# Designing a minibinder for a bacteriocin immunity protein

The target is a bacteriocin immunity protein from Lactobacillales.

Target sequence: MDKEIKNNAQRYVGDLIKLLESRTEQPSKLLDITDVLSQVSLKLDSESNPEVLVNKLVNYIRSVAIAGRINFSKEEEALVIELGTIGQKAGINGQYMADFSDKSQFYGIFDKNKIPRR

Starting binder: NKEKEKERKREVIKNLKNKIYRLEEPKKKQGKELDFDDQLLILFPIMQAFVNMGEKDKAKKLKDIAYKLRRIDRELQ

Predicted starting complex, target first:
């Protein structure tokens, strides 16, 4: 029964998008993060393993934020931490070999959205 | 129940070790050392592990340290 997990993840993702998009400065690495947050929001409802998807999302956010020298506010950080708690529930099933910062891991060949260039 | 709490912490530590390995593996395969940004990146999975073990105060301190170190490094560049 993943409905509660998906609903919570959707709320955290949506709130994080709102906060990040409200920032005055929008450097390319921040746009990369909001692009992936938006793509995950589209995929969550149909995802058979939402904890795995959320784990990949958190790894991406942290890796790209370091590369882009992005510091999260207290509100933003709390949301990333809540998402990380969901992703931890993936356990062994959440352990995979993908490059953490690879944006393409969130876009399939048949997805409606193409990978945005930033 | 201390025994269930210990088992939960063991699982959190197991997942942390794997995540650190996955962060380091690309650099090791290329024969490269971790740079400072790579090392800072490792601190955030550790912070998350403390949250997952119920050690929110320690996680907050580690987060503050990580951000302070990044700020100092930026100022010295």
């Amino acid at each position: 029964m993943d409905k509660e997990i998906k609903n919570n993840a959707q709320r955290y993702v949506g709130d994080l998008i709102k906060l990040l998009e409200s920032r005055t400065e929008q450097p390319s690495k921040l746009l990369d993060i909001t692009d992936v947050l938006s793509q995950v929001s589209l995929k969550l409802d149909s995802e058979s393993n939402p904890e795995v998807l959320v784990n990949k999302l958190v790894n991406y956010i942290r890796s790209v934020a370091i590369a882009g020298r992005i510091n999260f506010s207290k509100e933003e950080e709390a949301l990333v931490i809540e998402l990380g708690t969901i992703g931890q529930k993936a356990g062994i099933n959440g352990q995979y070999m993908a490059d953490f910062s690879d944006k393409s891991q969130f876009y399939g060949i048949f997805d409606k959205n193409k990978i945005p260039r930033r | 129940n201390k025994e269930k709490e210990k088992e939960r912490k063991r699982e959190v530590i197991k997942n942390l070790k794997n995540k650190i390995y996955r962060l380091e593996e690309p650099k090791k395969k290329q024969g490269k050392e971790l740079d400072f940004d790579d090392q800072l990146l490792i601190l955030f999975p550790i912070m998350q592990a403390f949250v997952n073990m119920g050690e929110k105060d320690k996680a907050k301190k580690l987060k503050d340290i990580a951000y302070k170190l990044r700020r100092i490094d930026r100022e010295l560049q």

All structures and binding effects described here are computed predictions, not experimental measurements.

## The middle helix and its neighbor

What happens with threonine in place of Leu41, which rests against the target's Arg62, Ser63 and Ile66 from the binder's second helix? The replacement is expected to reduce affinity, so the starting design remains the current lead. No reliable bound arrangement emerges, perhaps because threonine is too short and polar to cover this patch.

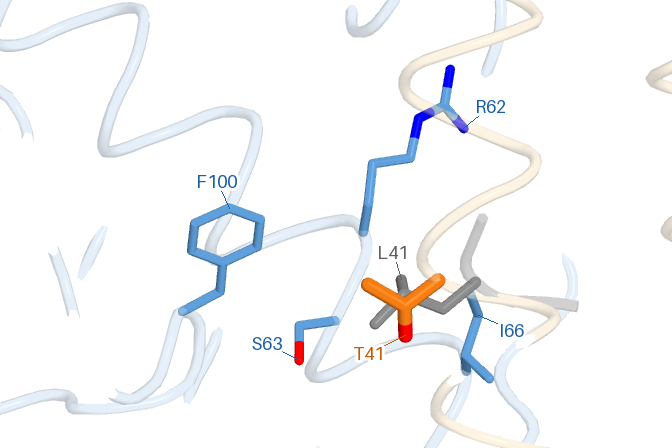
Threonine (orange) in place of Leu41 (gray), with the target's Arg62, Ser63, Ile66 and Phe100 in blue. Only one of the repeated predictions is pictured each time, with dashes for its possible hydrogen bonds; only those that persist from model to model count as bonds in the text.

What about isoleucine in place of Glu11, a first-helix residue that only grazes the target's Gln88, Gly91 and Ile92? Predicted affinity holds steady, and Glu11 stays. Isoleucine merely brushes the first two, probably too lightly to matter.

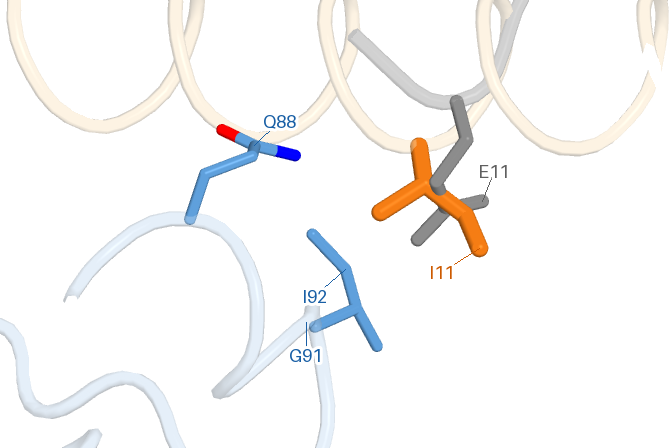
Isoleucine in place of Glu11, near the target's Gln88, Gly91 and Ile92.

How does tyrosine fare in place of Met47, which meets the target's Ile81 from the second helix? It is expected to reduce affinity and is dropped. The modelled complex becomes uncertain; a rigid ring may not fit where flexible methionine does.

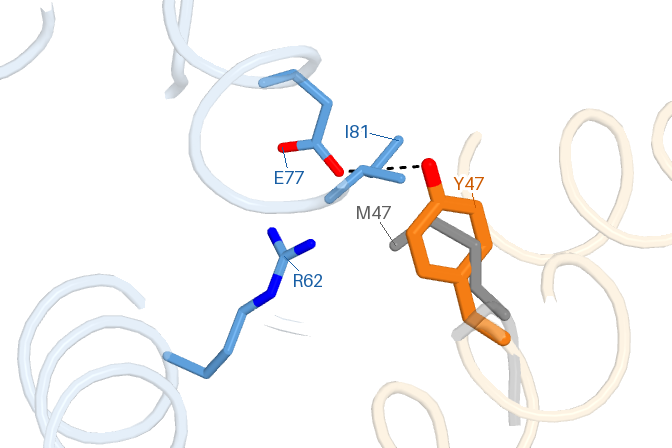
Tyrosine in place of Met47, with the target's Arg62, Glu77 and Ile81.

One turn away, what comes of tryptophan in place of Phe44, which lies against the target's Arg62? This too is expected to reduce affinity, and Phe44 stays. The binder cannot be placed with confidence, possibly because the larger ring lacks room.

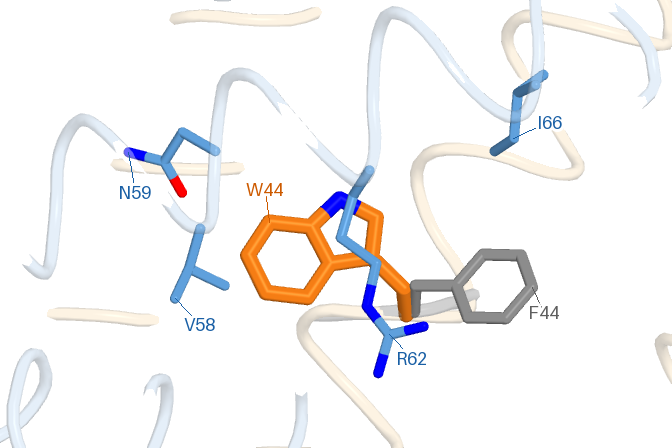
Tryptophan in place of Phe44, with the target's Val58, Asn59, Arg62 and Ile66.

On the first helix, what follows from glutamine in place of Lys19, which hydrogen-bonds to the target's Asn59? This round is expected to enhance affinity greatly, and the variant becomes the current lead. Gln19 bonds to the target's Asn55 and touches its Gln88, while the binder shifts to give the first helix added contacts with the target's Gln88, Gly91 and Ile92. A shorter, neutral amide may let that helix settle closer, although the other helices lose some contacts.

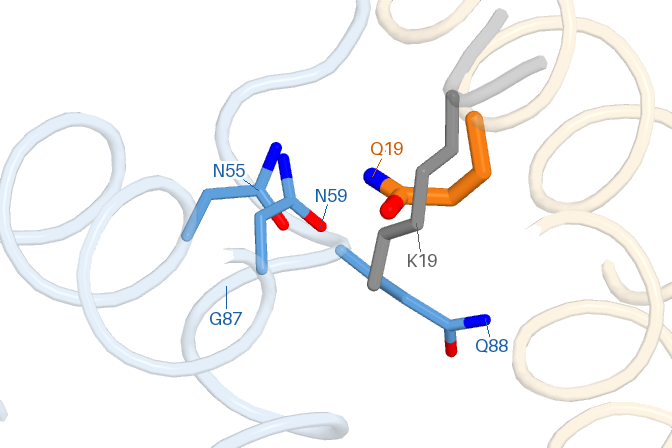
Glutamine in place of Lys19, near the target's Asn55, Asn59 and Gln88, with the old binder overlaid on the new pose.

## The rings around the target's Ile66

On the binder's third helix, Tyr67 now touches the target's Ala65, Ile66 and Asn71 and hydrogen-bonds to its Ile70 backbone. What does tryptophan in its place do? Expected affinity is about the same, so tyrosine stays. Tryptophan loses the bond but still covers the target's Ala65 and Ile66, suggesting that ring packing matters more than the hydroxyl.

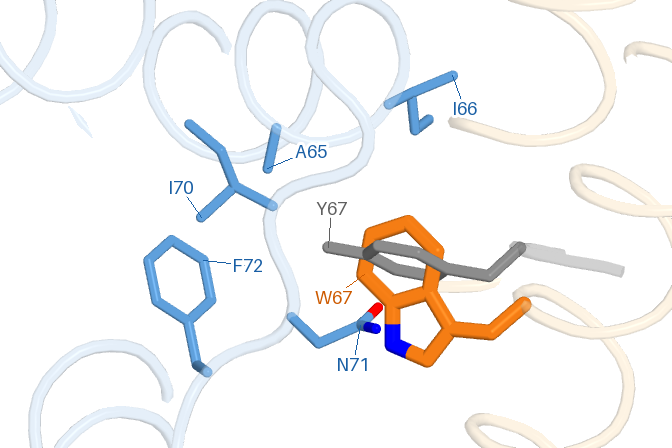
Tryptophan in place of Tyr67, with the target's Ala65, Ile66, Ile70 and Asn71.

And asparagine in place of the same Tyr67? It is expected to reduce affinity sharply and is discarded. The small polar side chain makes no lasting contact with the target, which supports the case for a broad ring here.

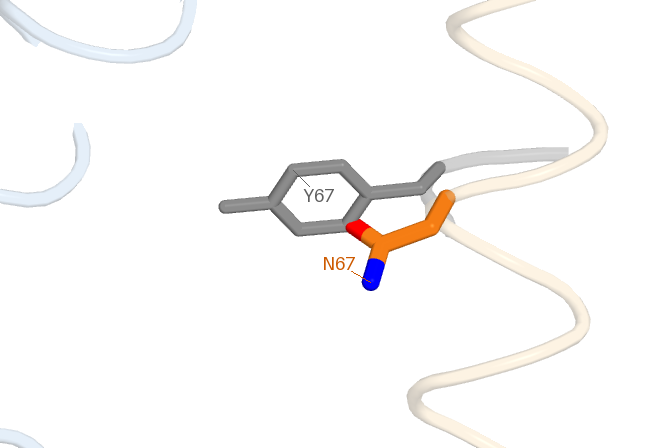
Asparagine in place of Tyr67, with the old binder overlaid on the new pose.

What of aspartate in place of Phe44, whose ring now meets the target's Arg62 and Ile66? The replacement is expected to reduce affinity severely, and the current lead stands. No dependable pose is found. Aspartate could in principle pair with arginine, but that apparently cannot make up for the lost nonpolar surface.

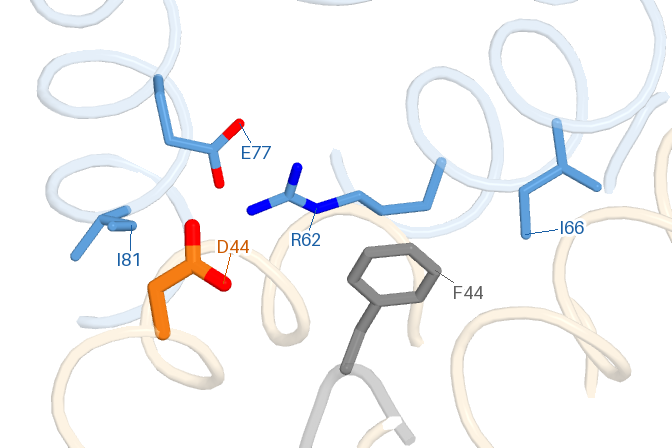
Aspartate in place of Phe44, overlaid on the earlier pose, with the target's Arg62, Ile66, Glu77 and Ile81.

## The loop around the target's Ala98 and the nearby helices

What happens with glutamine in place of Pro26, a first-helix residue nestled against the target's Tyr96, Met97 and Ala98? It is expected to reduce affinity greatly, so proline stays. The binder sits differently, with glutamine just skimming the target's Ala67. A flexible polar side chain may hold this loop less well than a nonpolar ring.

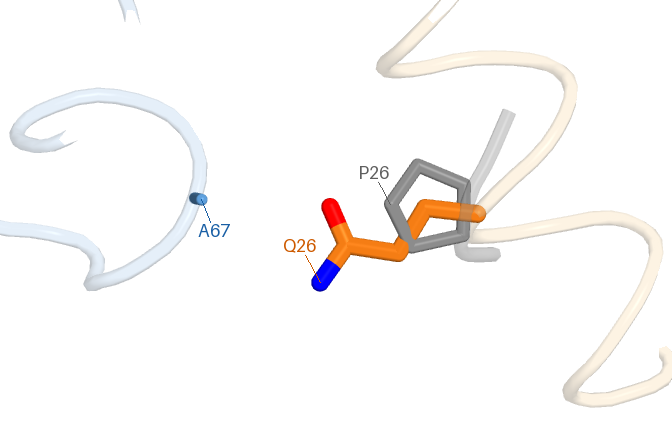
Glutamine in place of Pro26, near the target's Ala67, with the old binder overlaid on the new pose.

How about methionine in place of Pro45, which has no consistent target contact from the second helix? This replacement is expected to enhance affinity and joins Gln19 in the current lead. Met45 reaches the target's Phe100, and the binder shifts, trading several first-helix contacts, including Gln19's bond to the target's Asn55. The gain could reflect new packing, the removal of a proline that strains the helix, or both.

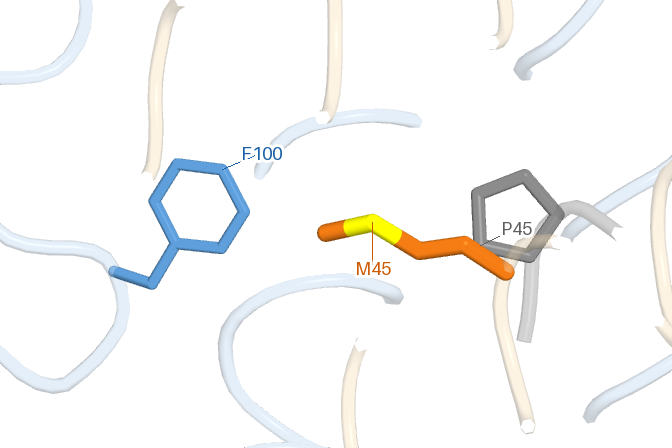
Methionine in place of Pro45, with the target's Phe100.

What does glutamine do in place of Phe44, still lying on the target's Arg62 and Ile66? It is expected to reduce affinity steeply and is not kept. In a shifted pose, it bonds to the target's Asn55 and touches its Gln88, which the binder's Asn15 lets go. Since a neutral amide suffers as aspartate does, losing the ring is the likely problem.

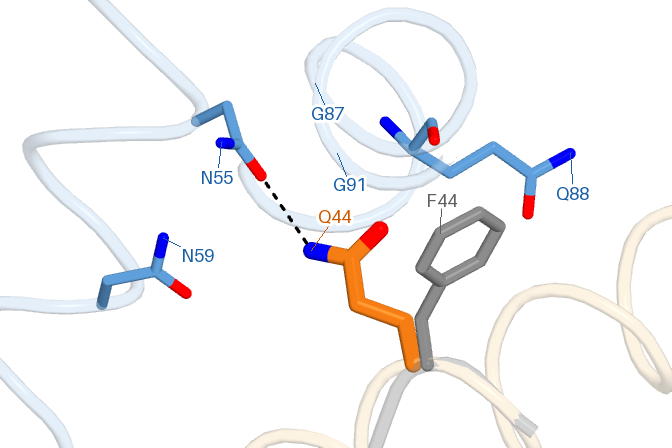
Glutamine in place of Phe44, near the target's Asn55 and Gln88, with the old binder overlaid on the new pose.

Gln48, on the binder's second helix, rests on the target's Ile81 and Gly84 and hydrogen-bonds to its Ile81 backbone and Thr85. How does arginine fare in its place? The round is expected to reduce affinity greatly, leaving the current lead unchanged. Arginine bonds instead to the target's Asn55 and Gly84 backbone, and the binder's Asn52 loses its bond to the target's Thr85. The longer, charged side chain seems to disrupt a close fit between helices.

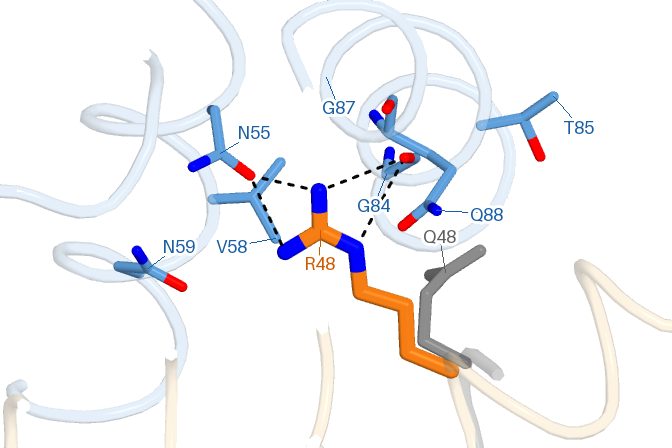
Arginine in place of Gln48, with the target's Asn55, Gly84 and Thr85.

What about phenylalanine in place of Pro26, which now touches the target's Ala98? Affinity is expected to stay about level, and proline remains. Phenylalanine leans on the target's neighboring Asp99, so it may preserve a hold on the loop that glutamine loses.

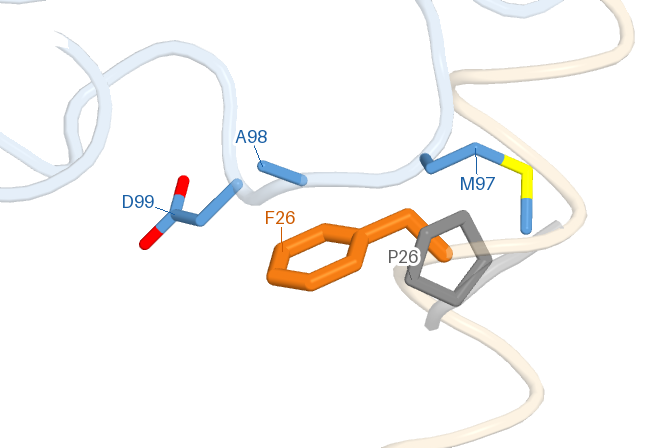
Phenylalanine in place of Pro26, with the target's Met97, Ala98 and Asp99.

## Around the target's Arg69 and Gln88

The binder's third-helix Arg70 lies against the target's Arg69 and hydrogen-bonds to its Ile70 backbone and Asn71. What follows from methionine in its place? It is expected to enhance affinity and is carried into the current lead. Met70 gives up both bonds but keeps the packing, and the binder's Asp73 gains a salt bridge to the target's Arg69. Removing a positive charge beside that arginine plausibly outweighs the lost bonds.

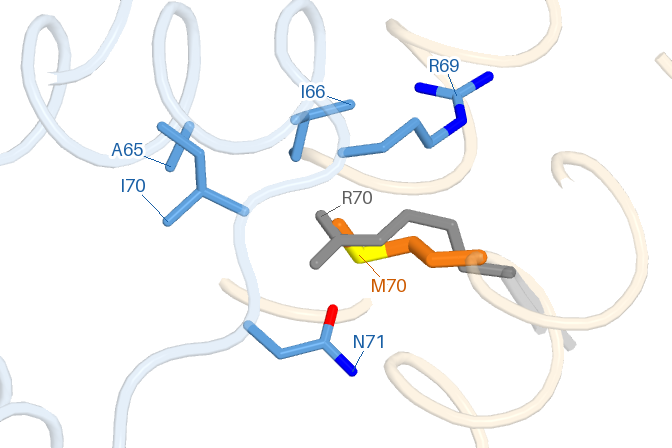
Methionine in place of Arg70, with the target's Arg69, Ile70 and Asn71.

What comes of isoleucine in place of Gln48, still bonded to the target's Ile81 backbone and Thr85? Predicted affinity hardly moves, and glutamine stays. Isoleucine fits against the target's Ile81, Gly84, Thr85 and Gln88, so packing may substitute for hydrogen bonds here.

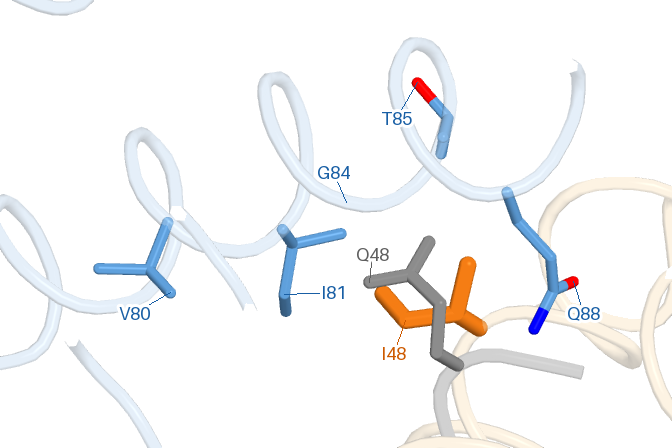
Isoleucine in place of Gln48, with the target's Ile81, Gly84, Thr85 and Gln88.

And leucine in place of Glu11, in glancing contact with the target's Gln88? No real change in affinity is expected, and the replacement is set aside. Leucine makes the same faint contact, again suggesting a peripheral position.

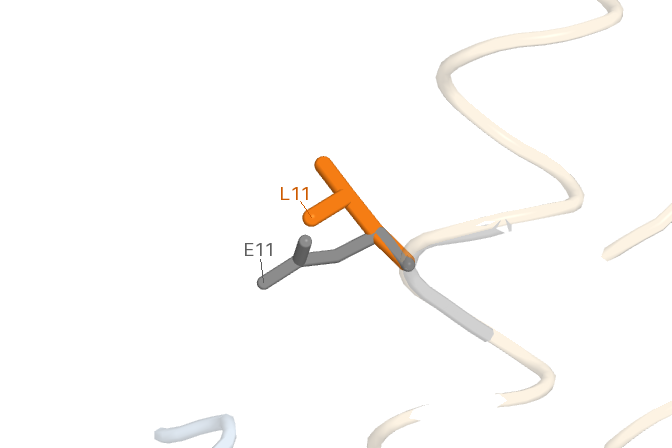
Leucine in place of the binder's Glu11.

How does phenylalanine do in place of Met70, which rests on the target's Arg69? It is expected to reduce affinity, so methionine stays. The ring keeps that contact and also reaches the target's Ile66, so its contacts do not explain the decline.

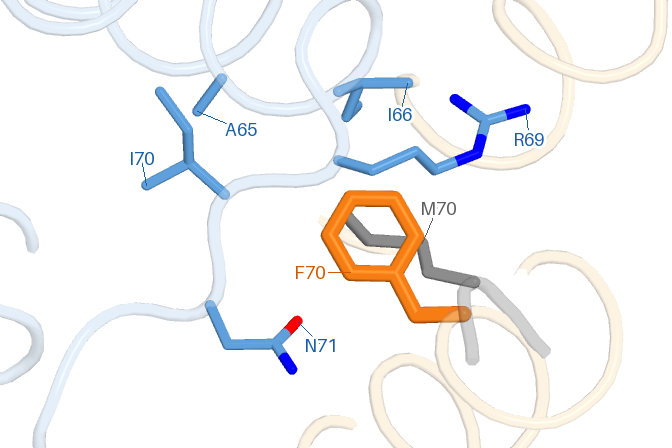
Phenylalanine in place of Met70, with the target's Ile66 and Arg69.

With Met70 in the binder, what does arginine do in place of Gln48, the partner of the target's Ile81, Gly84 and Thr85? Again it is expected to reduce affinity, though less steeply, and is dropped. Its bonds go once more to the target's Asn55 and Gly84 backbone, while some first-helix packing is lost, consistent with an awkward fit for so long a side chain.

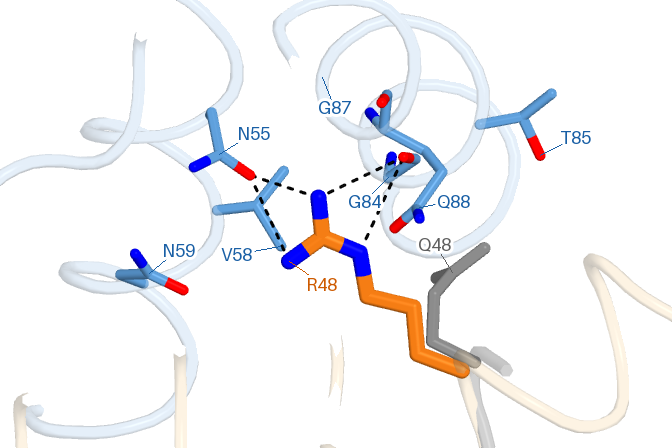
Arginine in place of Gln48, with the target's Asn55, Gly84, Thr85 and Gln88.

## The interface as a whole

The best design carries glutamine in place of Lys19 and methionine in place of both Pro45 and Arg70. Together these are expected to enhance affinity greatly over the start, and the interface is modelled with confidence.

Best design: NKEKEKERKREVIKNLKNQIYRLEEPKKKQGKELDFDDQLLILFMIMQAFVNMGEKDKAKKLKDIAYKLMRIDRELQ

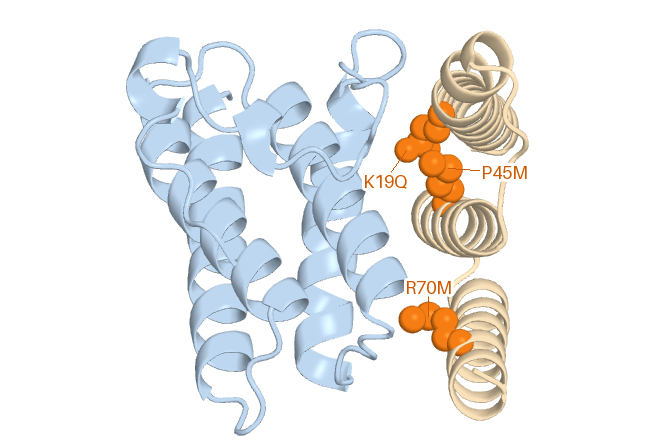
The whole complex, with the target pale blue, the binder pale orange and the changed side chains as orange spheres.

The predictions favor a nonpolar center on the binder's second helix: Leu41 and Phe44 over the target's Arg62 and Ile66, and Met47 on its Ile81. Position 48 accepts glutamine or isoleucine against the target's Gly84 and Thr85. Methionine is preferred to proline at 45, although its contact with the target's Phe100 is not evident in the best design.

On the flanking helices, they favor glutamine over lysine at 19, proline or phenylalanine at 26, a large aromatic ring at 67, and flexible, uncharged methionine at 70 beside the target's Arg69. Position 11 appears to matter little.

They argue against polar replacements at 26, 41 and 44, a small polar side chain at 67, bulkier aromatic side chains at 44, 47 and 70, and arginine at 48 or 70.